# Nanobody substitutions against a Burkholderiales adhesin E-like protein

The target was the surface-adhesin protein E-like domain-containing protein from Burkholderiales.

Target sequence: MQVSFIFDTTMRPSRFSVVAFVLTSLMAWAAPASAEWSELVKEEEATYYFDKEAVMPVHVSRYAWVLTDLPKGEKTPTGENYKSMMLRVRMYCKNDTVVRLSVSYFDKQMGKGKEVASDDVHEWRPREYPIRPNTYLAALKKEVCGGSKAASG

Starting nanobody sequence: QVQLQESGGGLVQAGGSLRLSCTTSGFLSSNSLISWFRQAPGEEREFVGEIRWSSGSTRYADSVKGRFTISRDNAKNTFYLQMNSLKTEDTAVYYCARLHYHFADFPGEPGDPWGQGTQVTVSS

Computed backbone of the complex, before any changes:
């Protein structure tokens, strides 16, 4: 049976609130990197984000990261289970083309957990592809090619 | 390992219709797309349309939207490109490919299986 005096002494609200807020802040701060992720496209089974602060301009091109988040998960062709992937691209704003540089697959959402597979372009001349309309890459172009024809929307 | 074979190409008059088939073998995963491309002589390969294996969702290039329809028959492991209201500009070699859903914009990557193509010729 708890008495009111012991309850007040052990339950100082300001101290417990401060400790709880600190622990919650530390757990939230350590958990998702999604505070840096800006949504590009939301589909029924996938949501695409980019890291606005990680966009690196190089002349008429932009290096960028796309995070694909998959709450239900998917499998790679070799059978690895993943719930998110990070795609690095170089976007050429003048030509409306894109190069895939790397992709990493993660077993948890939002780029969390263990990297279960990856694929990097090690070639000296990566292939440029035209950016198709109504894709997450078209949405990325609007965001990272600011001041160009794509960013006029 | 996935293998693809196109069929159904041929000569057709403008305004006519043609149905192409893409027969697949091997395993398709939930993130597989069956995508149609075409290439006219001297031109780069052009996206036509695609169907996601898991959901049956389709998407088309603006140049063919409303005229072309993609469908599937899972019992026969076959995907169809129904081409209606054909124009001389539709003359090309048509290819099907298995792509990764999230990387469909990178269709020439090593390991993406492609068919050998089927010729479609639209005469005026």
């Amino acid at each position: 049976m708890q008495v009111s005096f012991i309850f007040d002494t052990t339950m100082r609200p300001s101290r417990f609130s401060v400790v709880a807020f600190v622990l919650t802040s530390l757990m939230a701060w350590a958990a998702p990197a999604s505070a840096e992720w800006s949504e590009l496209v939301k589909e029924e089974e996938a949501t695409y984000y980019f890291d606005k602060e990680a966009v690196m301009p190089v002349h008429v091109s932009r290096y960028a990261w796309v995070l694909t988040d998959l709450p239900k998960g998917e499998k790679t062709p070799t059978g690895e289970n993943y719930k998110s992937m990070m795609l690095r691209v170089r976007m050429y704003c003048k030509n409306d083309t894109v190069v895939r540089l790397s992709v990493s697959y993660f077993d948890k959402q939002m780029g969390k957990g263990k990297e279960v597979a990856s694929d990097d372009v090690h070639e000296w001349r990566p292939r440029e592809y035209p950016i198709r309309p109504n894709t997450y890459l078209a949405a990325l172009k609007k965001e990272v090619c600011g001041g160009s024809k794509a960013a006029s929307g | 390992q996935v293998q693809l074979q196109e069929s159904g190409g041929g000569l057709v008059q403008a305004g006519g219709s043609l149905r192409l088939s893409c027969t697949t073998s091997g395993f398709l995963s939930s993130n597989s797309l069956i995508s149609w491309f075409r290439q006219a002589p001297g031109e780069e390969r052009e996206f036509v349309g695609e169907i996601r294996w898991s959901s049956g969702s389709t998407r088309y290039a603006d140049s063919v939207k409303g005229r072309f329809t993609i469908s599937r028959d899972n019992a026969k492991n076959t995907f169809y490109l129904q081409m209606n209201s054909l124009k001389t500009e539709d003359t090309a070699v048509y290819y099907c490919a298995r792509l990764h859903y999230h990387f469909a914009d990178f269709p020439g990557e090593p390991g993406d299986p492609w068919g050998q193509g089927t010729q479609v010729t639209v005469s005026s």

However plausible they seem, the structures and binding effects that follow were computed, not measured.

Design 1. The starting nanobody served as the reference, and the first substitutions were Y101F/G108I in its CDR3. Y101 hydrogen-bonded to target E43, and G108 made a backbone hydrogen bond with target Y129. The pair was predicted to weaken binding, and no reliable pose emerged. Phenylalanine lacks tyrosine's hydroxyl, and isoleucine restricts a backbone that glycine leaves flexible, so either change could have been responsible.

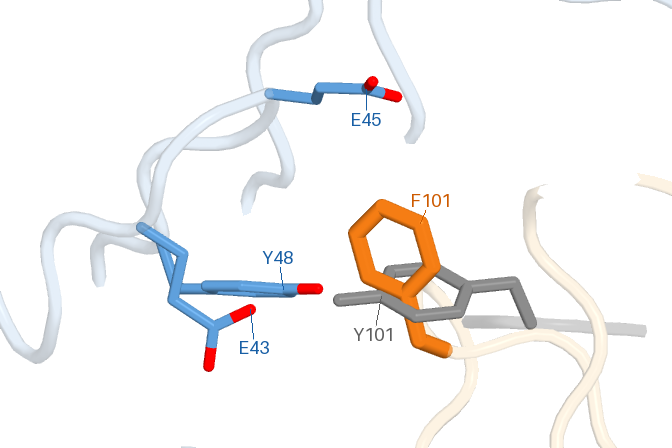
Y101F, with the old side chain in gray, the new one in orange, and target E43, E45 and Y48 in blue. Only one of the repeated predictions is pictured each time, with dashes for its possible hydrogen bonds; only those that persist from model to model count as bonds in the text.

Design 2. F103N/E109K changed two other CDR3 residues. F103 lay against target M85, L87, V103 and Y105, while E109 formed a salt bridge with target R100 and a hydrogen bond with Y129. This design was expected to be a weaker binder and could not be placed with confidence. A small polar side chain probably suited the hydrophobic patch poorly, and lysine may have been repelled by R100.

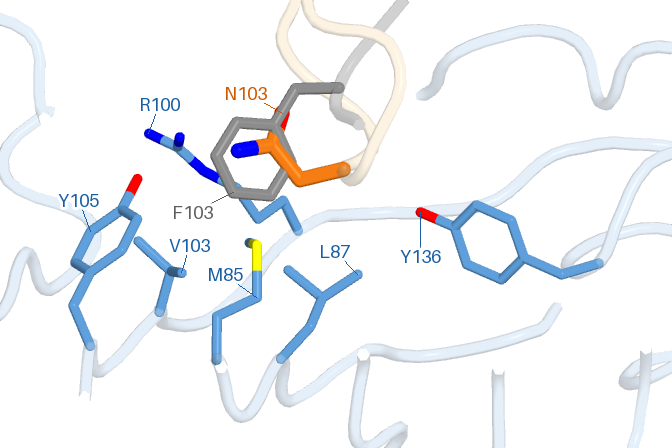
F103N beside target M85, L87, V103 and Y105.

Design 3. H102D replaced a CDR3 histidine that hydrogen-bonded to target Y48 and E74, touched T68 and M85, and made a backbone hydrogen bond with Y136. The substitution was predicted to destabilize the complex, whose geometry became uncertain. Aspartate probably could not fill the ring's space, and it would bring negative charge near E74.

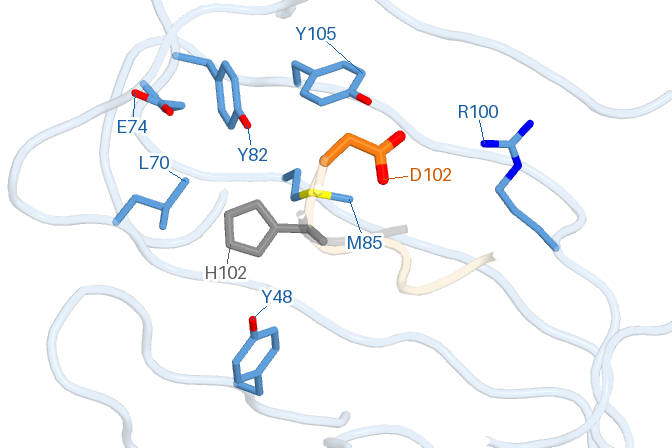
H102D among target Y48, L70, E74, Y82 and M85.

Design 4. In N31A/P110G, the CDR1 asparagine had hydrogen-bonded to target Y82, whereas the CDR3 proline had no consistent partner. Together the changes were expected to hurt. With no trustworthy pose to inspect, a lost hydrogen bond and a floppier CDR3 were both possible explanations.

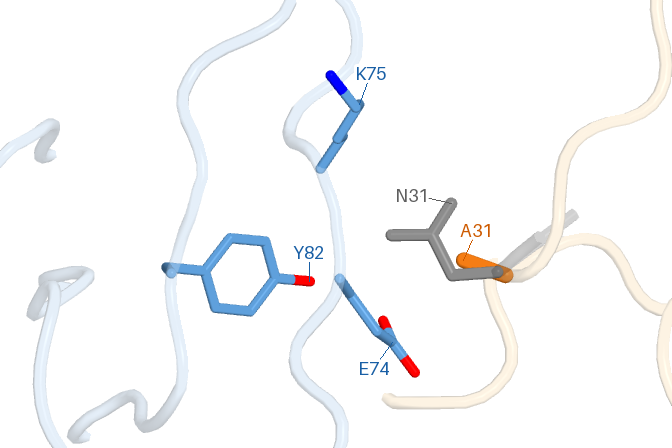
N31A near target E74, K75 and Y82.

Design 5. F106V/P107F altered neighbours in CDR3. F106 nestled among target V98, R100, Y129 and L137, and P107 rested on Y129. The combination was predicted to impair binding and gave no dependable structure. Valine may have left the phenylalanine's site underfilled, or replacing proline may have reshaped the loop.

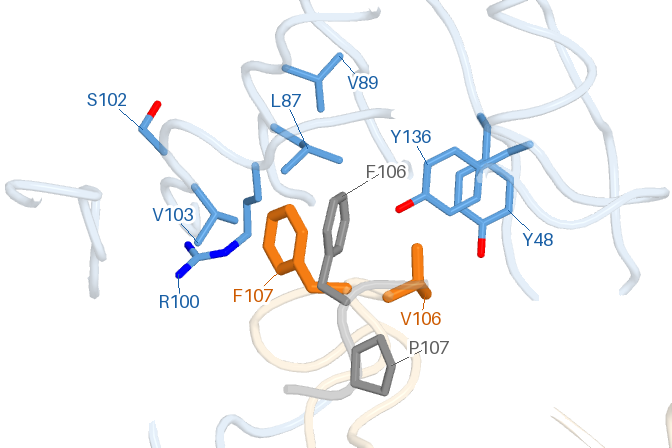
F106V/P107F laid onto the reference pose, with target L87, V89, R100 and Y136.

Design 6. H100L exchanged a CDR3 histidine that only grazed target Y82, M85 and Y105. It was predicted to strengthen binding greatly, and this design became the reference. L100 packed against target E74, and the surroundings shifted: binder S29 gained a hydrogen bond to E74, while binder N31, R52 and H102 lost polar links to Y82, E74 and Y48, respectively. Leucine may have fitted the nonpolar part of the E74 side chain better than histidine did, letting the loops settle differently.

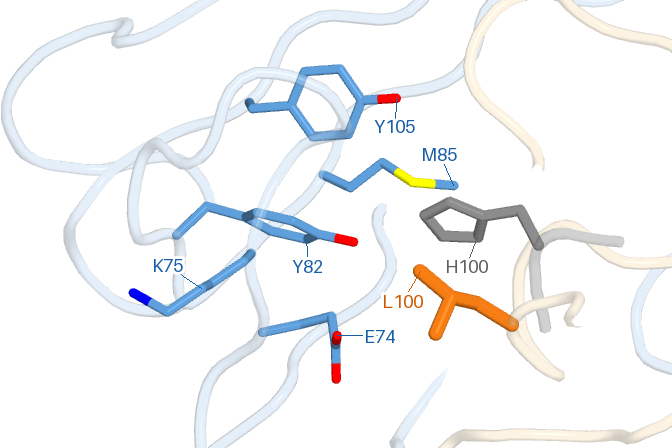
H100L with target E74, Y82, M85 and Y105.

Design 7. S29K replaced the CDR1 serine that now hydrogen-bonded to target E74. The result was expected to be a much weaker binder, with no well-defined pose. Although lysine beside glutamate looks attractive on charge alone, this spot probably had room only for a short side chain.

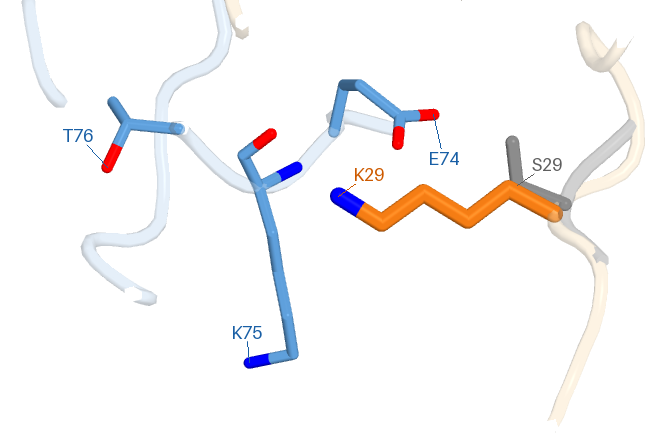
S29K laid onto the reference pose, near target E74, K75 and T76.

Design 8. Next came F103L/P107H. In the reference, F103 contacted target M85, L87 and V103, and P107 met target Y129 through packing and a backbone hydrogen bond. The substitutions were predicted to destabilize the complex. L103 kept only M85, H107 merely brushed target R127 and Y129, and binder E109 lost its salt bridge to target R100. Thinner packing probably outweighed new contacts from binder G108 and E109, though the two substitutions could not be judged separately.

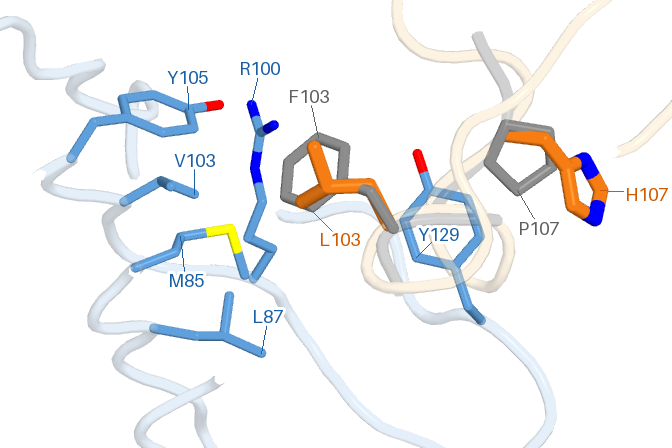
F103L/P107H with target M85, L87, V103 and Y129.

Design 9. N31I/P107M replaced the same proline on target Y129, along with N31, which by now hydrogen-bonded to target E74. Binding was predicted to weaken. I31 lay against target E45 and L70, and M107 still touched Y129, but both hydrogen bonds were gone. Binder E44 gained a salt bridge to target R127, while binder E109 lost its bridge to R100. The added contacts apparently did not repay the lost ones.

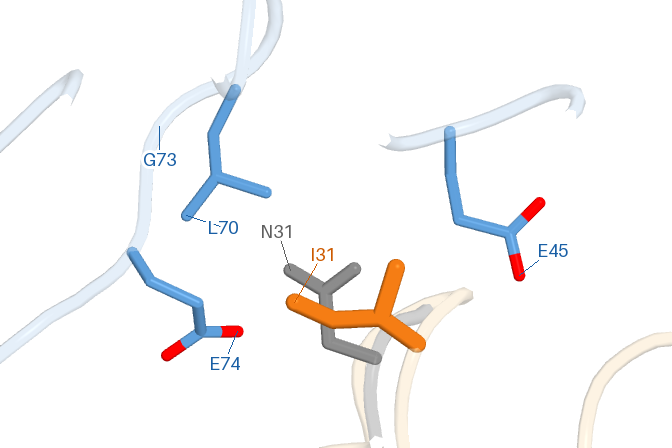
N31I beside target E45, L70, G73 and E74.

Design 10. F103Y/P110N changed the phenylalanine on target M85, L87 and V103, and a proline that scarcely reached target P77. The pair was expected to help and was carried forward as the reference. Y103 kept its hydrophobic partners and added a hydrogen bond to target R100, while N110 only skimmed P77 and Y105. The hydroxyl offered a plausible explanation, but an effect of N110 on loop shape could not be excluded.

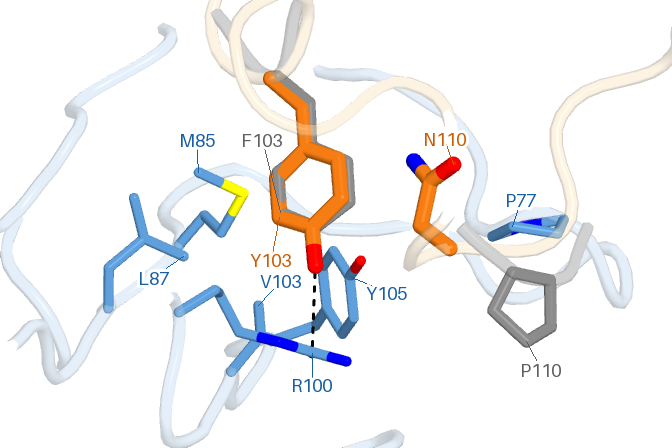
F103Y/P110N with target P77, M85, L87, R100 and V103.

Design 11. D105I replaced a CDR3 aspartate that hydrogen-bonded to the backbone of target R132 and leaned against R132 and L137. It was predicted to impair binding severely, leaving no credible pose. Isoleucine's side chain could neither accept that hydrogen bond nor complement the arginine's charge, which probably explained the loss.

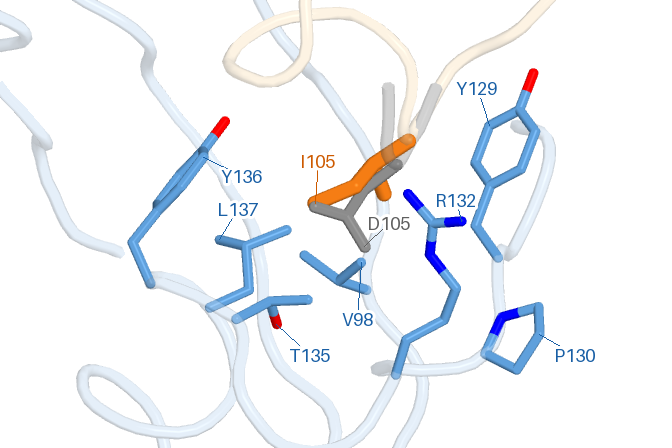
D105I near target R132, T135, Y136 and L137.

Design 12. L33Y changed a CDR1 leucine in marginal contact with target R132. This substitution was predicted to destabilize the complex greatly. Y33 found no consistent partner, and binder Y103 lost contact with target L87. Those changes hardly explained so large an effect; the bulkier ring may have disturbed the nanobody's own loop packing.

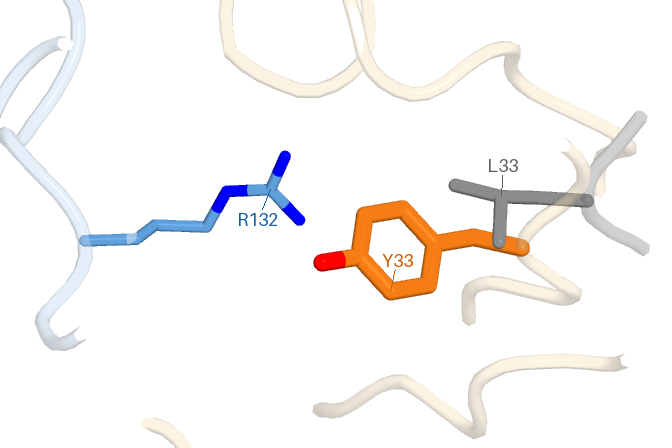
L33Y beside target R132.

Design 13. N31A was now tried alone, at a residue that hydrogen-bonded to target E74. It was expected to hurt. Alanine barely reached E74, and a regained contact between binder R59 and target R132 did not appear to compensate. The likely cost was the polar side chain, consistent with designs 4 and 9.

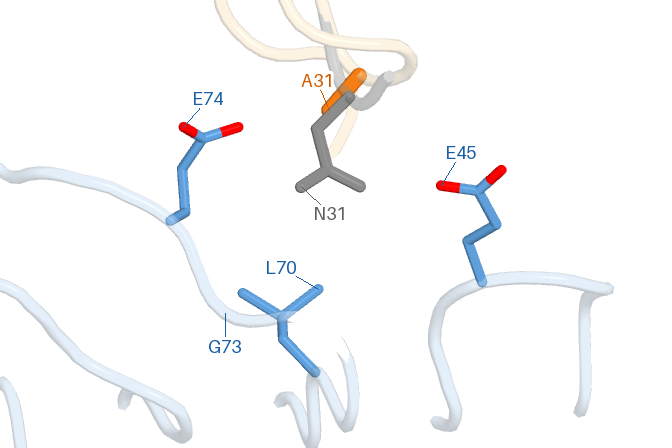
N31A with target E45, L70, G73 and E74.

Design 14. F106Y added a hydroxyl to the CDR3 ring that sat among target V98, R100, Y129 and L137. The design was expected to be a far weaker binder, and its placement was unresolved. The site probably had no room or hydrogen-bond partner for that hydroxyl. Taken with design 5, this suggested a close fit around phenylalanine.

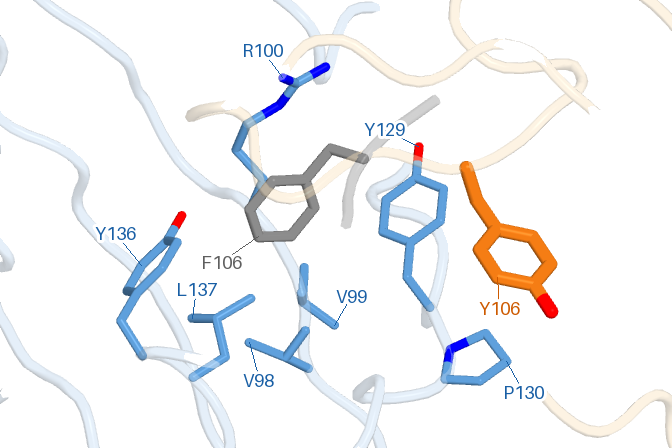
F106Y among target V98, R100, Y129 and L137.

Design 15. Y101R/Y103M replaced two CDR3 tyrosines. Y101 touched and hydrogen-bonded to target E43, while Y103 covered target M85, L87 and V103 and hydrogen-bonded to R100. The pair was predicted to improve binding, making this the new reference. R101 formed a salt bridge with E43, M103 retained M85 and L87, and binder N110 now hydrogen-bonded to R100. Binder E50 and R52 lost salt bridges to target R132 and E43, respectively. The new charge pair and methionine's adaptable shape may both have contributed, but neither was tested alone.

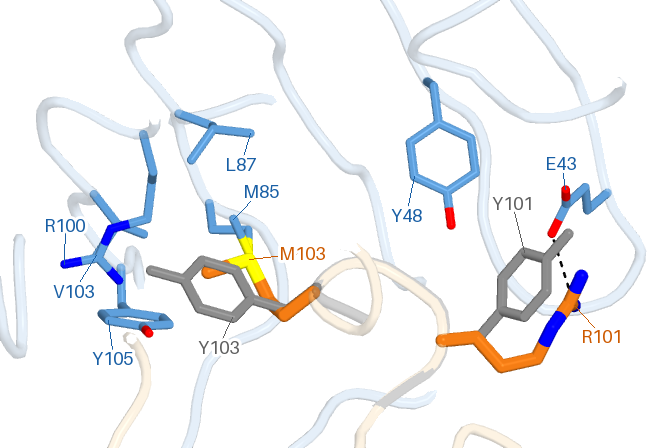
Y101R/Y103M with target E43, M85, L87, R100 and V103.

Design 16. L100D/R101T replaced the leucine lying against target E74 and the arginine paired with target E43. These changes were predicted to weaken binding sharply, and no convincing pose remained. Aspartate would put negative charge beside E74, and threonine could not keep the salt bridge, so both probably suited this acidic surface poorly.

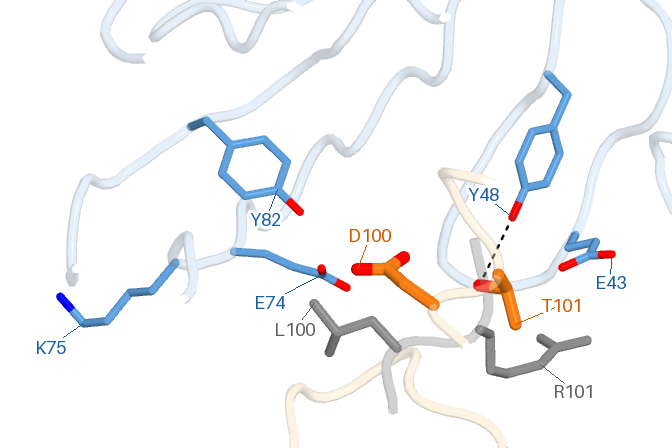
L100D/R101T near target E43, Y48, E74 and Y82.

The best overall was design 15, which carried H100L/Y101R/F103M/P110N relative to the start. It was expected to be a much stronger binder than the starting nanobody, and its interface was modelled with confidence.

Final nanobody sequence: QVQLQESGGGLVQAGGSLRLSCTTSGFLSSNSLISWFRQAPGEEREFVGEIRWSSGSTRYADSVKGRFTISRDNAKNTFYLQMNSLKTEDTAVYYCARLLRHMADFPGENGDPWGQGTQVTVSS

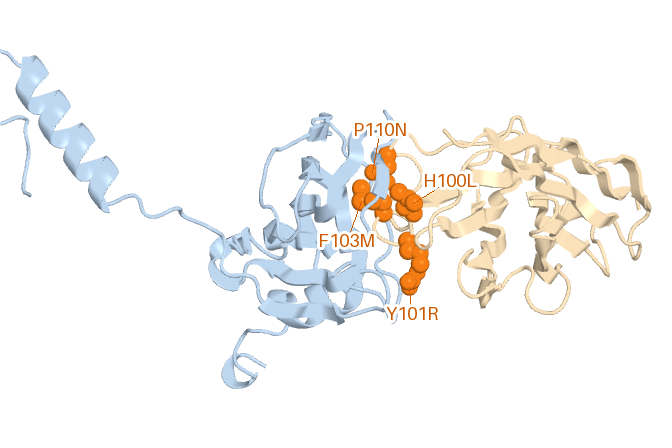
The final complex, with the target in pale blue, the nanobody in pale orange, and side chains that differ from the start as orange spheres.

The predictions favored an interface carried by CDR3. Facing the target's acidic residues, they preferred leucine at binder position 100 against E74, the only gain traced to a single substitution, and the best design paired arginine at 101 with E43. CDR1 supported these with short, polar S29 and N31, both hydrogen-bonded to target E74. Histidine suited position 102, where it finally lay against target Y48, T68 and L70 and hydrogen-bonded to Y82.

On the hydrophobic surface, the favored designs kept phenylalanine at binder position 106 and a sizeable side chain such as methionine or tyrosine at 103, reaching both target M85 and L87. They also retained binder D105 beside target R132, P107 on Y129, and E109 by R100 and Y129, with N110 joining in at R100. Positions 101, 103, 107, 109 and 110 were changed only in pairs, so their preferences were less certain.

The predictions argued against aspartate at binder positions 100 or 102, nonpolar replacements at 31 or 105, and extra bulk at 29, 33 or 106, where even an added hydroxyl on F106 was expected to hurt badly.